Q: Which surface of the target does the binder cover?

A: The target is a bacterial type II toxin-antitoxin mRNA interferase toxin of the RelE/StbE family. A 63-residue minibinder lies along its N-terminal strand and across two neighboring helices. All structures and outcomes here are computed, not measured.

Q: The target sequence is MAFLLADSFQASLEKLNGDEQKAAKLAAFELQINPANPGLQCHRLDNIKDKNFWSARASRDIRLIFHRVEGSVMLCYVGHHDPLLRLGLASQDRNPSCNRPGPDR

The starting binder is VREINFFPKSSKEVEENMREVMAFFPTPGRPRKEVERLIKKLFKAFKKGNIKKARKIVRELVA

This is the structural model for those sequences.
Amino acid sequence: MAFLLADSFQASLEKLNGDEQKAAKLAAFELQINPANPGLQCHRLDNIKDKNFWSARASRDIRLIFHRVEGSVMLCYVGHHDPLLRLGLASQDRNPSCNRPGPDR
Amino acid sequence: VREINFFPKSSKEVEENMREVMAFFPTPGRPRKEVERLIKKLFKAFKKGNIKKARKIVRELVA
Repeated sequence: MAFLLADSFQASLEKLNGDEQKAAKLAAFELQINPANPGLQCHRLDNIKDKNFWSARASRDIRLIFHRVEGSVMLCYVGHHDPLLRLGLASQDRNPSCNRPGPDR
Repeated sequence: VREINFFPKSSKEVEENMREVMAFFPTPGRPRKEVERLIKKLFKAFKKGNIKKARKIVRELVA
């Protein structure tokens, strides 16, 4: 399984405080090695046009947003639990750093 | 977009993977030699399939 870090993920991670960053990094690692861990509470984001976006829990207030297709996971965002963050991902047509590598057209 | 790979196939891939892990996991301000030592142990744990040890090493990297 390919495990990718989008530039948008790194940017959002840098906005968190030190303890939040530690929790996010541990959850990112666990997602790579054991995505079925019940502590991650992985679930698909229902209200997003792209049905391949998922959320994982890094801490009580911190969520990882990742894009999952067969054979690869890309970490897209991390931040405080906020329904608008999930809606924002679906509406961000101009966020190319979250796009997967490959032919565009 | 960066890719993290814990199962490198060549010595060139080991160096690239080390660089990516060093850029992402360690808490800032950690001594470089300590971080490099931990990451080498992490890769060895993955090669042996010892996920429990790998998890402990990552917890130390981010501490």

Each step alters the working design, the best binder so far. The first is V58E+R59S, in the binder's third helix, where Val58 touches target Phe29 and Arg59 touches target Leu26. Is it predicted to be neutral for binding?

A: No, it is predicted to be very detrimental, and no reliable bound structure emerges. A charge beside target Phe29 and a shorter side chain beside Leu26 could each spoil nonpolar contact.

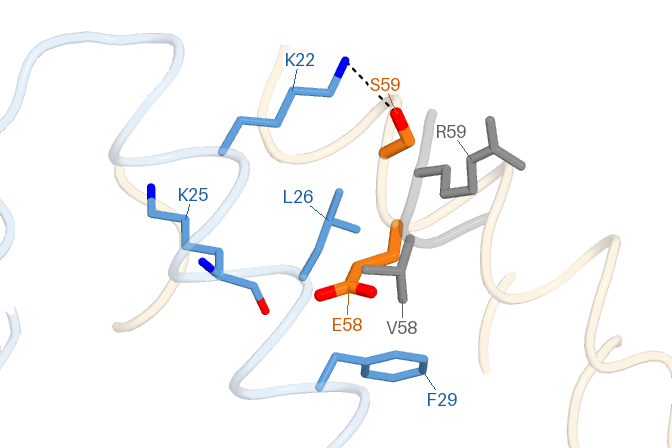
V58E+R59S near target Leu26 and Phe29, with old side chains gray, new ones orange and target residues blue. Here and below, any dashes link polar atoms that lie close in one sampled model; a bond that most other predictions lack is treated as absent in the text.

Q: Phe24, in the binder's first helix, nestles among target Leu5, Phe9, Leu13, Lys25 and Ala28, with a backbone hydrogen bond to Lys25. Does F24E give the target a stronger predicted partner?

A: No, a far weaker one, with no dependable placement. Burying a carboxylate in this largely hydrophobic pocket is probably costly.

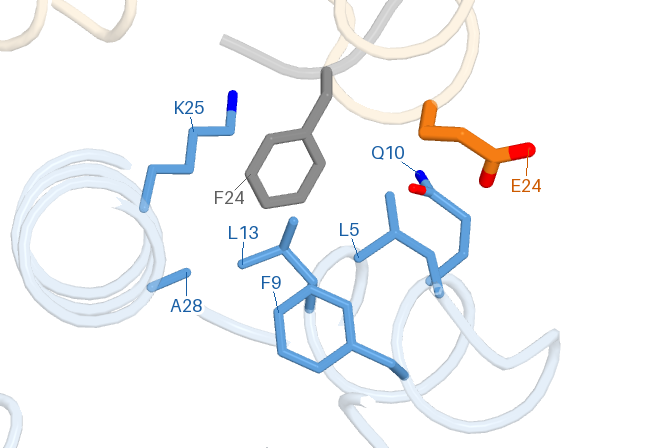
F24E among target Leu5, Phe9, Leu13 and Lys25.

Q: Binder Phe6, in a loop, rests against target Phe29 and Gln32. Is F6S expected to keep, gain or lose binding?

A: It is likely to lose a great deal, and the binding arrangement becomes uncertain. Serine presumably cannot replace the broad face of the ring.

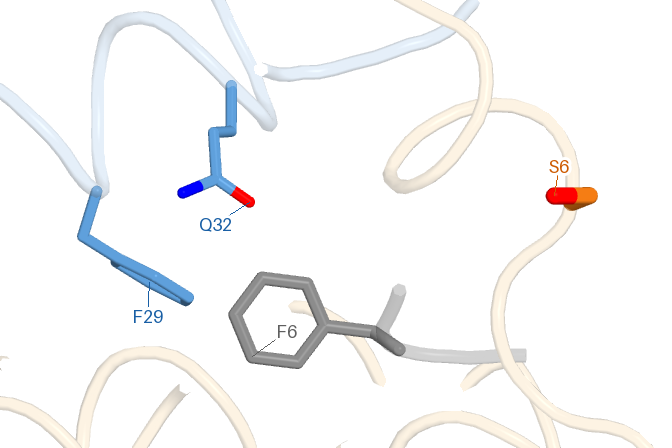
F6S by target Phe29 and Gln32, with the variant laid onto the earlier design's pose.

Q: Phe46, in the binder's second helix, touches target Phe29 and Ile33, and binder Val58 also meets Phe29. Claim: F46Q+V58I and the working design bind about equally. True or false?

A: False; the variant is predicted to bind far worse. Binder Ile58 adds contact with target Leu26, but Gln46 only grazes Phe29 and Ile33, and binder Phe24 loses target Leu13. Thinner cover over the hydrophobic patch may outweigh the contacts gained, though neither substitution is isolated.

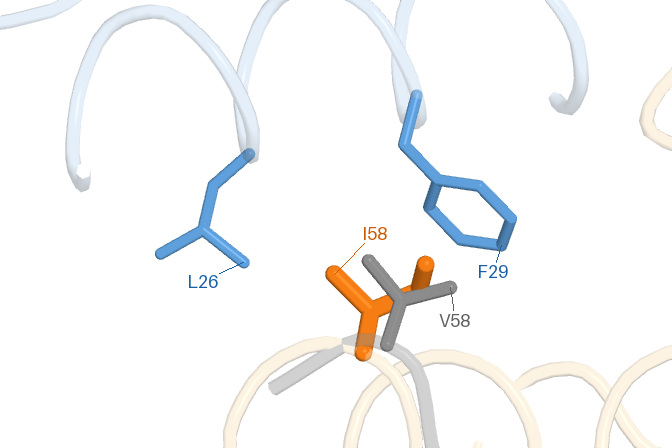
V58I beside target Leu26 and Phe29.

Q: Phe25, in the binder's first helix, lies against target Lys25 and Phe29. Is F25W a predicted gain-of-affinity substitution?

A: No, it sharply reduces predicted affinity and leaves no trustworthy complex. The double ring may be too bulky here.

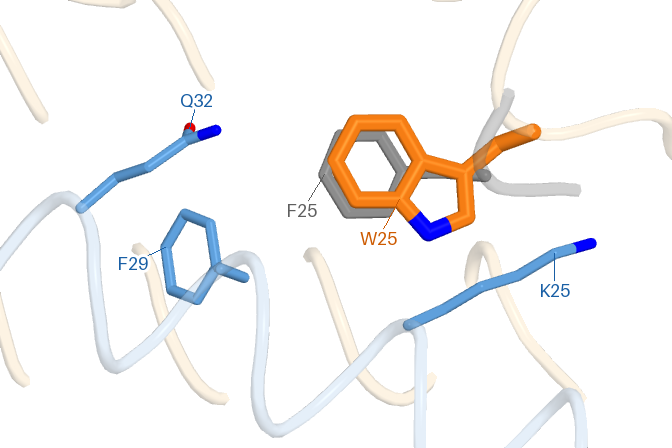
F25W near target Lys25, Phe29 and Gln32.

Q: Asn17 and Met18, in that same binder helix, make no lasting contact with the target. Is predicted binding impaired by N17Q+M18Q?

A: Not at all; it is enhanced, and this becomes the working design. Neither glutamine engages the target, and binder Arg2 loses a hydrogen bond to target Gln10, so the contacts do not explain the gain. Glutamine suits helices better than asparagine does, which might help.

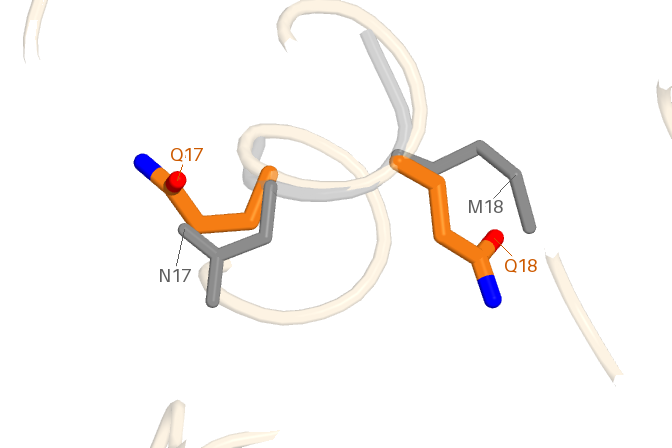
N17Q+M18Q, with no target residue close enough to draw.

Q: Next is F6S+R55V. Binder Phe6 meets target Phe29 and Gln32, while Arg55, in the third helix, forms a salt bridge with target Glu30. Is the pair neutral in the predictions?

A: No, it is strongly detrimental, with no clear bound arrangement. Valine cannot form the salt bridge, but F6S already causes a large predicted loss alone, so the cost of R55V is unknown.

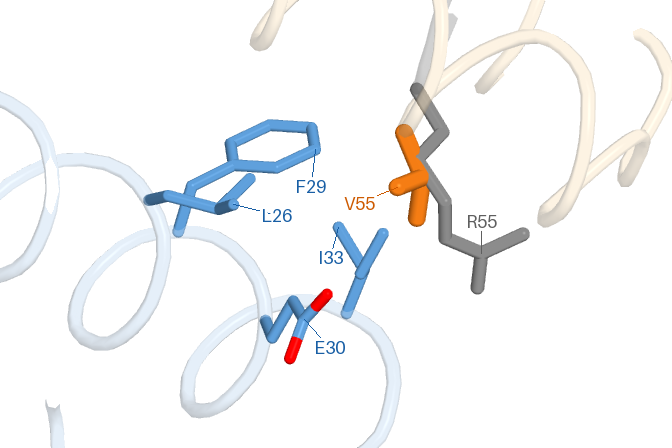
R55V near target Phe29, Glu30 and Ile33.

Q: On the binder's strand, Glu3 touches target Leu4, and Ile4 both touches target Phe3 and pairs with its backbone. Does E3A+I4T make a stronger predicted partner?

A: No, a much weaker one. Binder Thr4 keeps the backbone bond but loses the packing, and Ala3 hardly reaches the target. Binder Phe6, Phe24 and Phe25 also lose contacts, suggesting that these strand side chains help seat the whole binder.

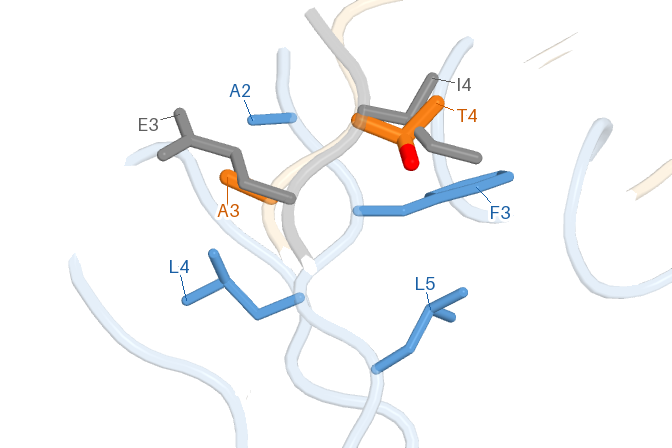
E3A+I4T along target Ala2, Phe3, Leu4 and Leu5.

Q: Binder Arg2 touches target Leu5 and pairs with its backbone, and binder Phe24 fills the pocket at target Leu5, Phe9, Leu13 and Lys25. Should R2Q+F24A keep, gain or lose binding?

A: It is expected to lose heavily, and the binder finds no convincing position. Alanine would leave the pocket mostly empty, a plausible cause, although R2Q may contribute.

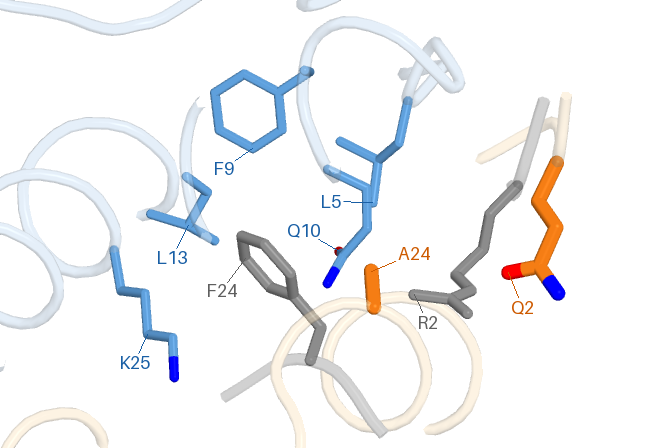
R2Q+F24A near target Leu5, Phe9, Gln10 and Leu13.

Q: Binder Arg2 and Ile4 touch target Leu5 and Phe3, respectively, and bond to their backbones. Claim: R2I+I4V binds about as well as the working design. True or false?

A: False; it is predicted to bind worse. Both backbone pairings survive. Binder Val4 trades packing against target Phe3 for Leu5 and gains a backbone hydrogen bond with Gln32, while binder Phe25 loses one with target Lys25. The smaller side chains may seat the strand differently.

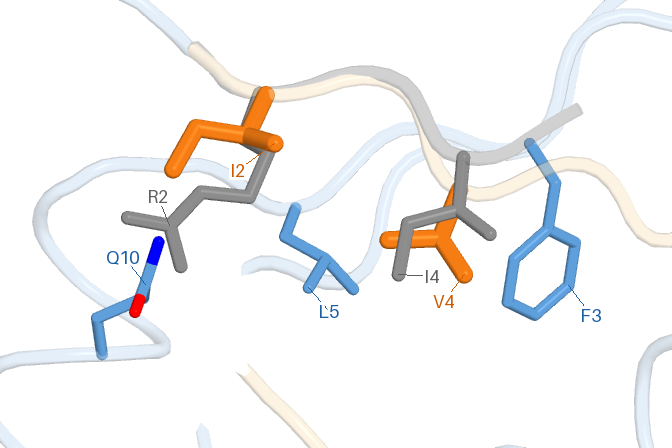
R2I+I4V beside target Phe3, Leu5 and Gln10.

Q: Phe7, in the binder's loop, has no consistent target contact. Is F7I predicted to raise affinity?

A: No, it lowers predicted affinity greatly. Binder Ile7 reaches target Gln32 and Ile33, and Phe6 gains contacts, but binder Phe24 loses target Leu13. The binder may shift at the expense of the pocket, so added contacts need not mean a better fit.

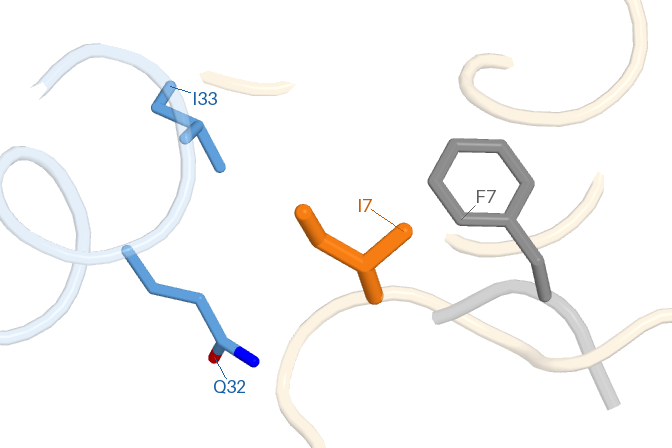
F7I by target Gln32 and Ile33, with the old binder laid onto the new pose.

Q: Binder Phe24 occupies the pocket around target Phe9, and Ala54, in the third helix, just brushes target Phe29. Does F24Y+A54M impair modelled binding?

A: Yes, severely, and the complex cannot be placed with confidence. The pocket may reject a hydroxyl, or methionine may crowd its neighbors; this step cannot separate the two.

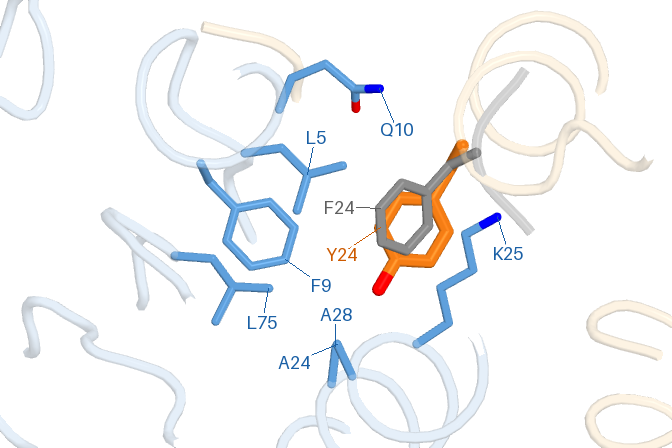
F24Y among target Leu5, Phe9, Lys25 and Ala28.

Q: Binder Arg2 lies against target Leu5 and pairs with its backbone. Is R2I alone predicted to be neutral?

A: No, it is predicted to be beneficial, and it joins the working design. Binder Ile2 keeps the backbone bond without adding contacts, so its preference for strands may be what helps. This also points to I4V as the liability in R2I+I4V.

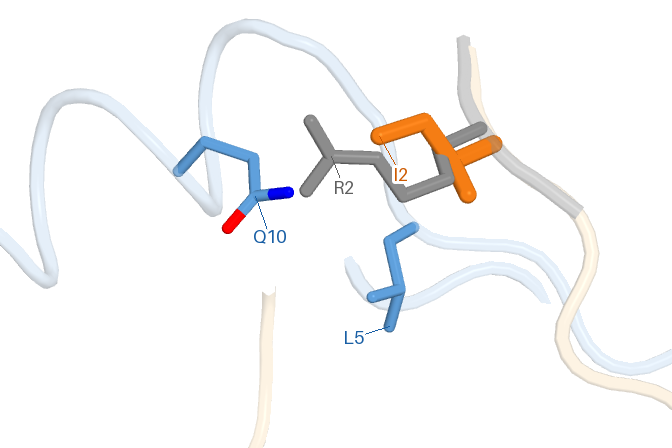
R2I beside target Leu5 and Gln10.

Q: Binder Phe6 still sits against target Phe29 and Gln32. Does F6L give the target a stronger predicted partner?

A: No, a far weaker one. Binder Leu6 touches the same residues, and binder Arg59 regains contact with target Leu26, so the contacts offer little explanation. A flat aromatic ring may fit better than either leucine or serine.

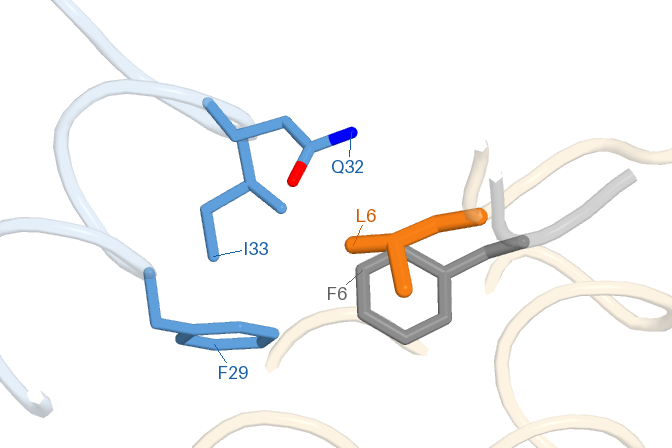
F6L near target Phe29, Gln32 and Ile33.

Q: Val1, at the binder's tip, touches target Leu4 and Met74 and has a backbone hydrogen bond with Asp7. Binder Phe25 meets target Phe29 and Lys25, with a backbone bond to the latter. Is V1P+F25Y expected to keep, gain or lose binding?

A: It is likely to gain, and both substitutions carry forward. Binder Pro1 retains only target Met74, while Tyr25 preserves the phenylalanine's contacts. Proline may stiffen the tip, or the hydroxyl may suit a partly exposed site, but neither can be credited alone.

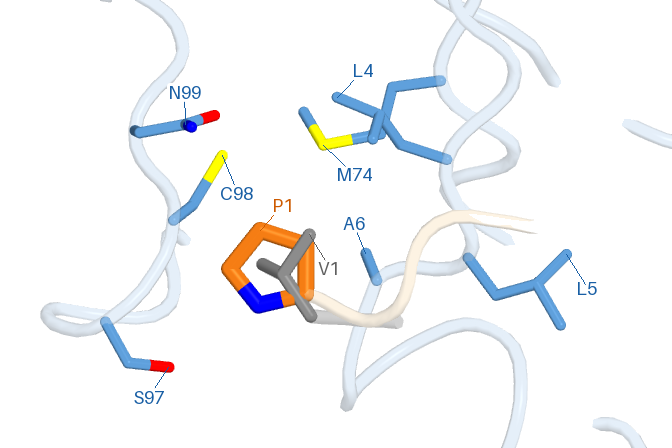
V1P near target Leu4, Ala6, Met74 and Asn99.

Q: Binder Pro1 now touches target Met74, and Tyr25 has those contacts with target Lys25 and Phe29. Claim: P1F+Y25W and the working design bind about equally. True or false?

A: False; the variant is predicted to bind much worse. Binder Phe1 adds target Leu4, but Trp25 loses the backbone bond with target Lys25. Given the earlier F25W result, tryptophan's bulk is the likelier cause.

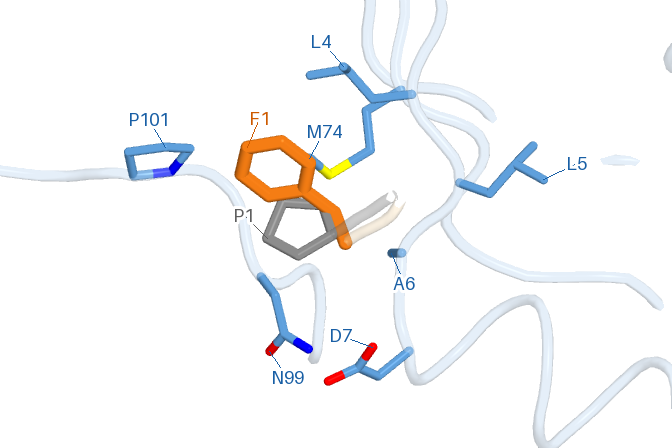
P1F near target Leu4, Met74 and Pro101.

Q: Binder Ile4 now touches target Leu5 and has backbone bonds with Phe3 and Gln32, while binder Phe6 meets target Phe29 and Gln32. Does I4F+F6L improve predicted affinity?

A: No, it reduces it. Both positions keep their partners, but binder Phe46 loses target Ile33 and binder Arg55 loses target Phe29, hinting at a looser fit. The drop is milder than for F6L alone, but the working design has changed, so a rescue by I4F is unproven.

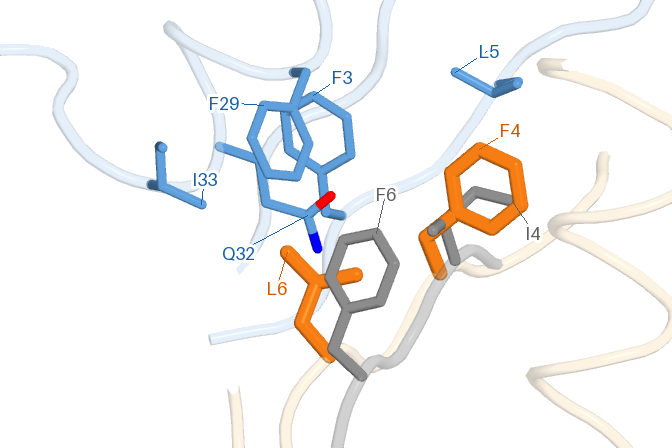
I4F+F6L near target Phe3, Leu5, Phe29 and Gln32.

Q: Binder Glu3 rests on target Leu4, and binder Phe46 spans target Phe29 and Ile33. Is predicted binding impaired by E3V+F46L?

A: Yes, impaired. Binder Val3 only skims the target strand, Leu46 keeps target Phe29 but loses Ile33, and binder Arg55 stops lying against either. Despite gains elsewhere, the shorter side chains probably cover too little.

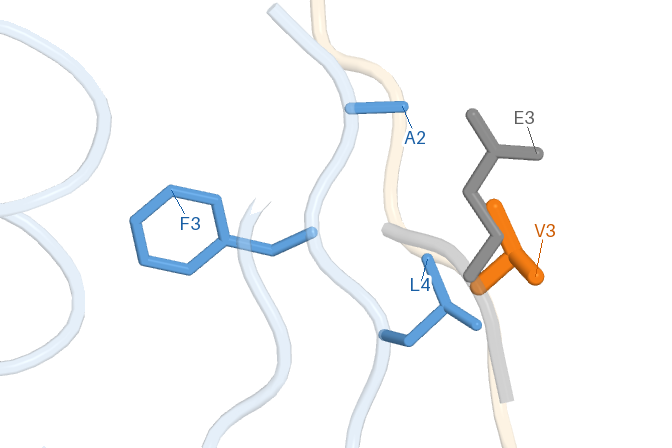
E3V beside target Ala2, Phe3 and Leu4.

Q: Which design is best overall?

A: The one carrying V1P+R2I+N17Q+M18Q+F25Y. It is predicted to bind far better than the start, with a confidently modelled interface.

Its sequence is PIEINFFPKSSKEVEEQQREVMAFYPTPGRPRKEVERLIKKLFKAFKKGNIKKARKIVRELVA

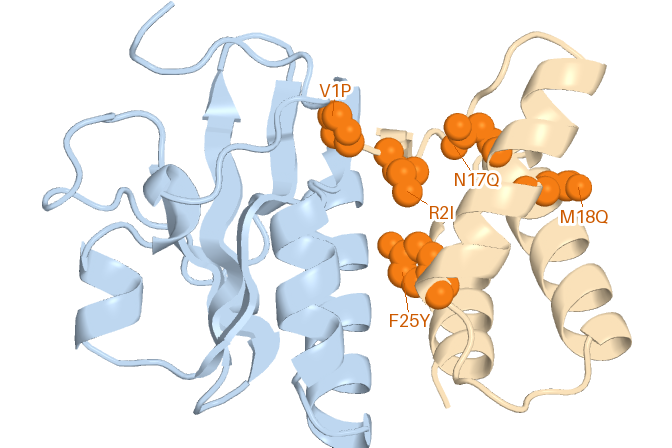
The whole final complex, with the target pale blue, the binder pale orange and side chains that differ from the start as orange spheres.

Q: What does this target want from a binder?

A: The predictions favor a short strand paired with the backbone of target Phe3 and Leu5, with isoleucine at binder positions 2 and 4 and Glu3 reaching target Leu4. They favor binder Phe24 in the pocket of target Leu5, Phe9 and Leu13, and single aromatic rings around target Phe29: binder Phe6, Phe46 and Tyr25, the last introduced together with Pro1. Binder Arg55 pairs with target Glu30, and Val58 and Val62 add nonpolar cover, though their separate value is untested. Away from the interface, the glutamine pair at binder positions 17 and 18 is favored.

The predictions argue against charge at binder position 24, tryptophan at 25, serine or leucine at 6, isoleucine at 7 and valine at 4. Smaller or more polar side chains at 24 and 46 also fare poorly wherever they appear, mostly alongside other substitutions.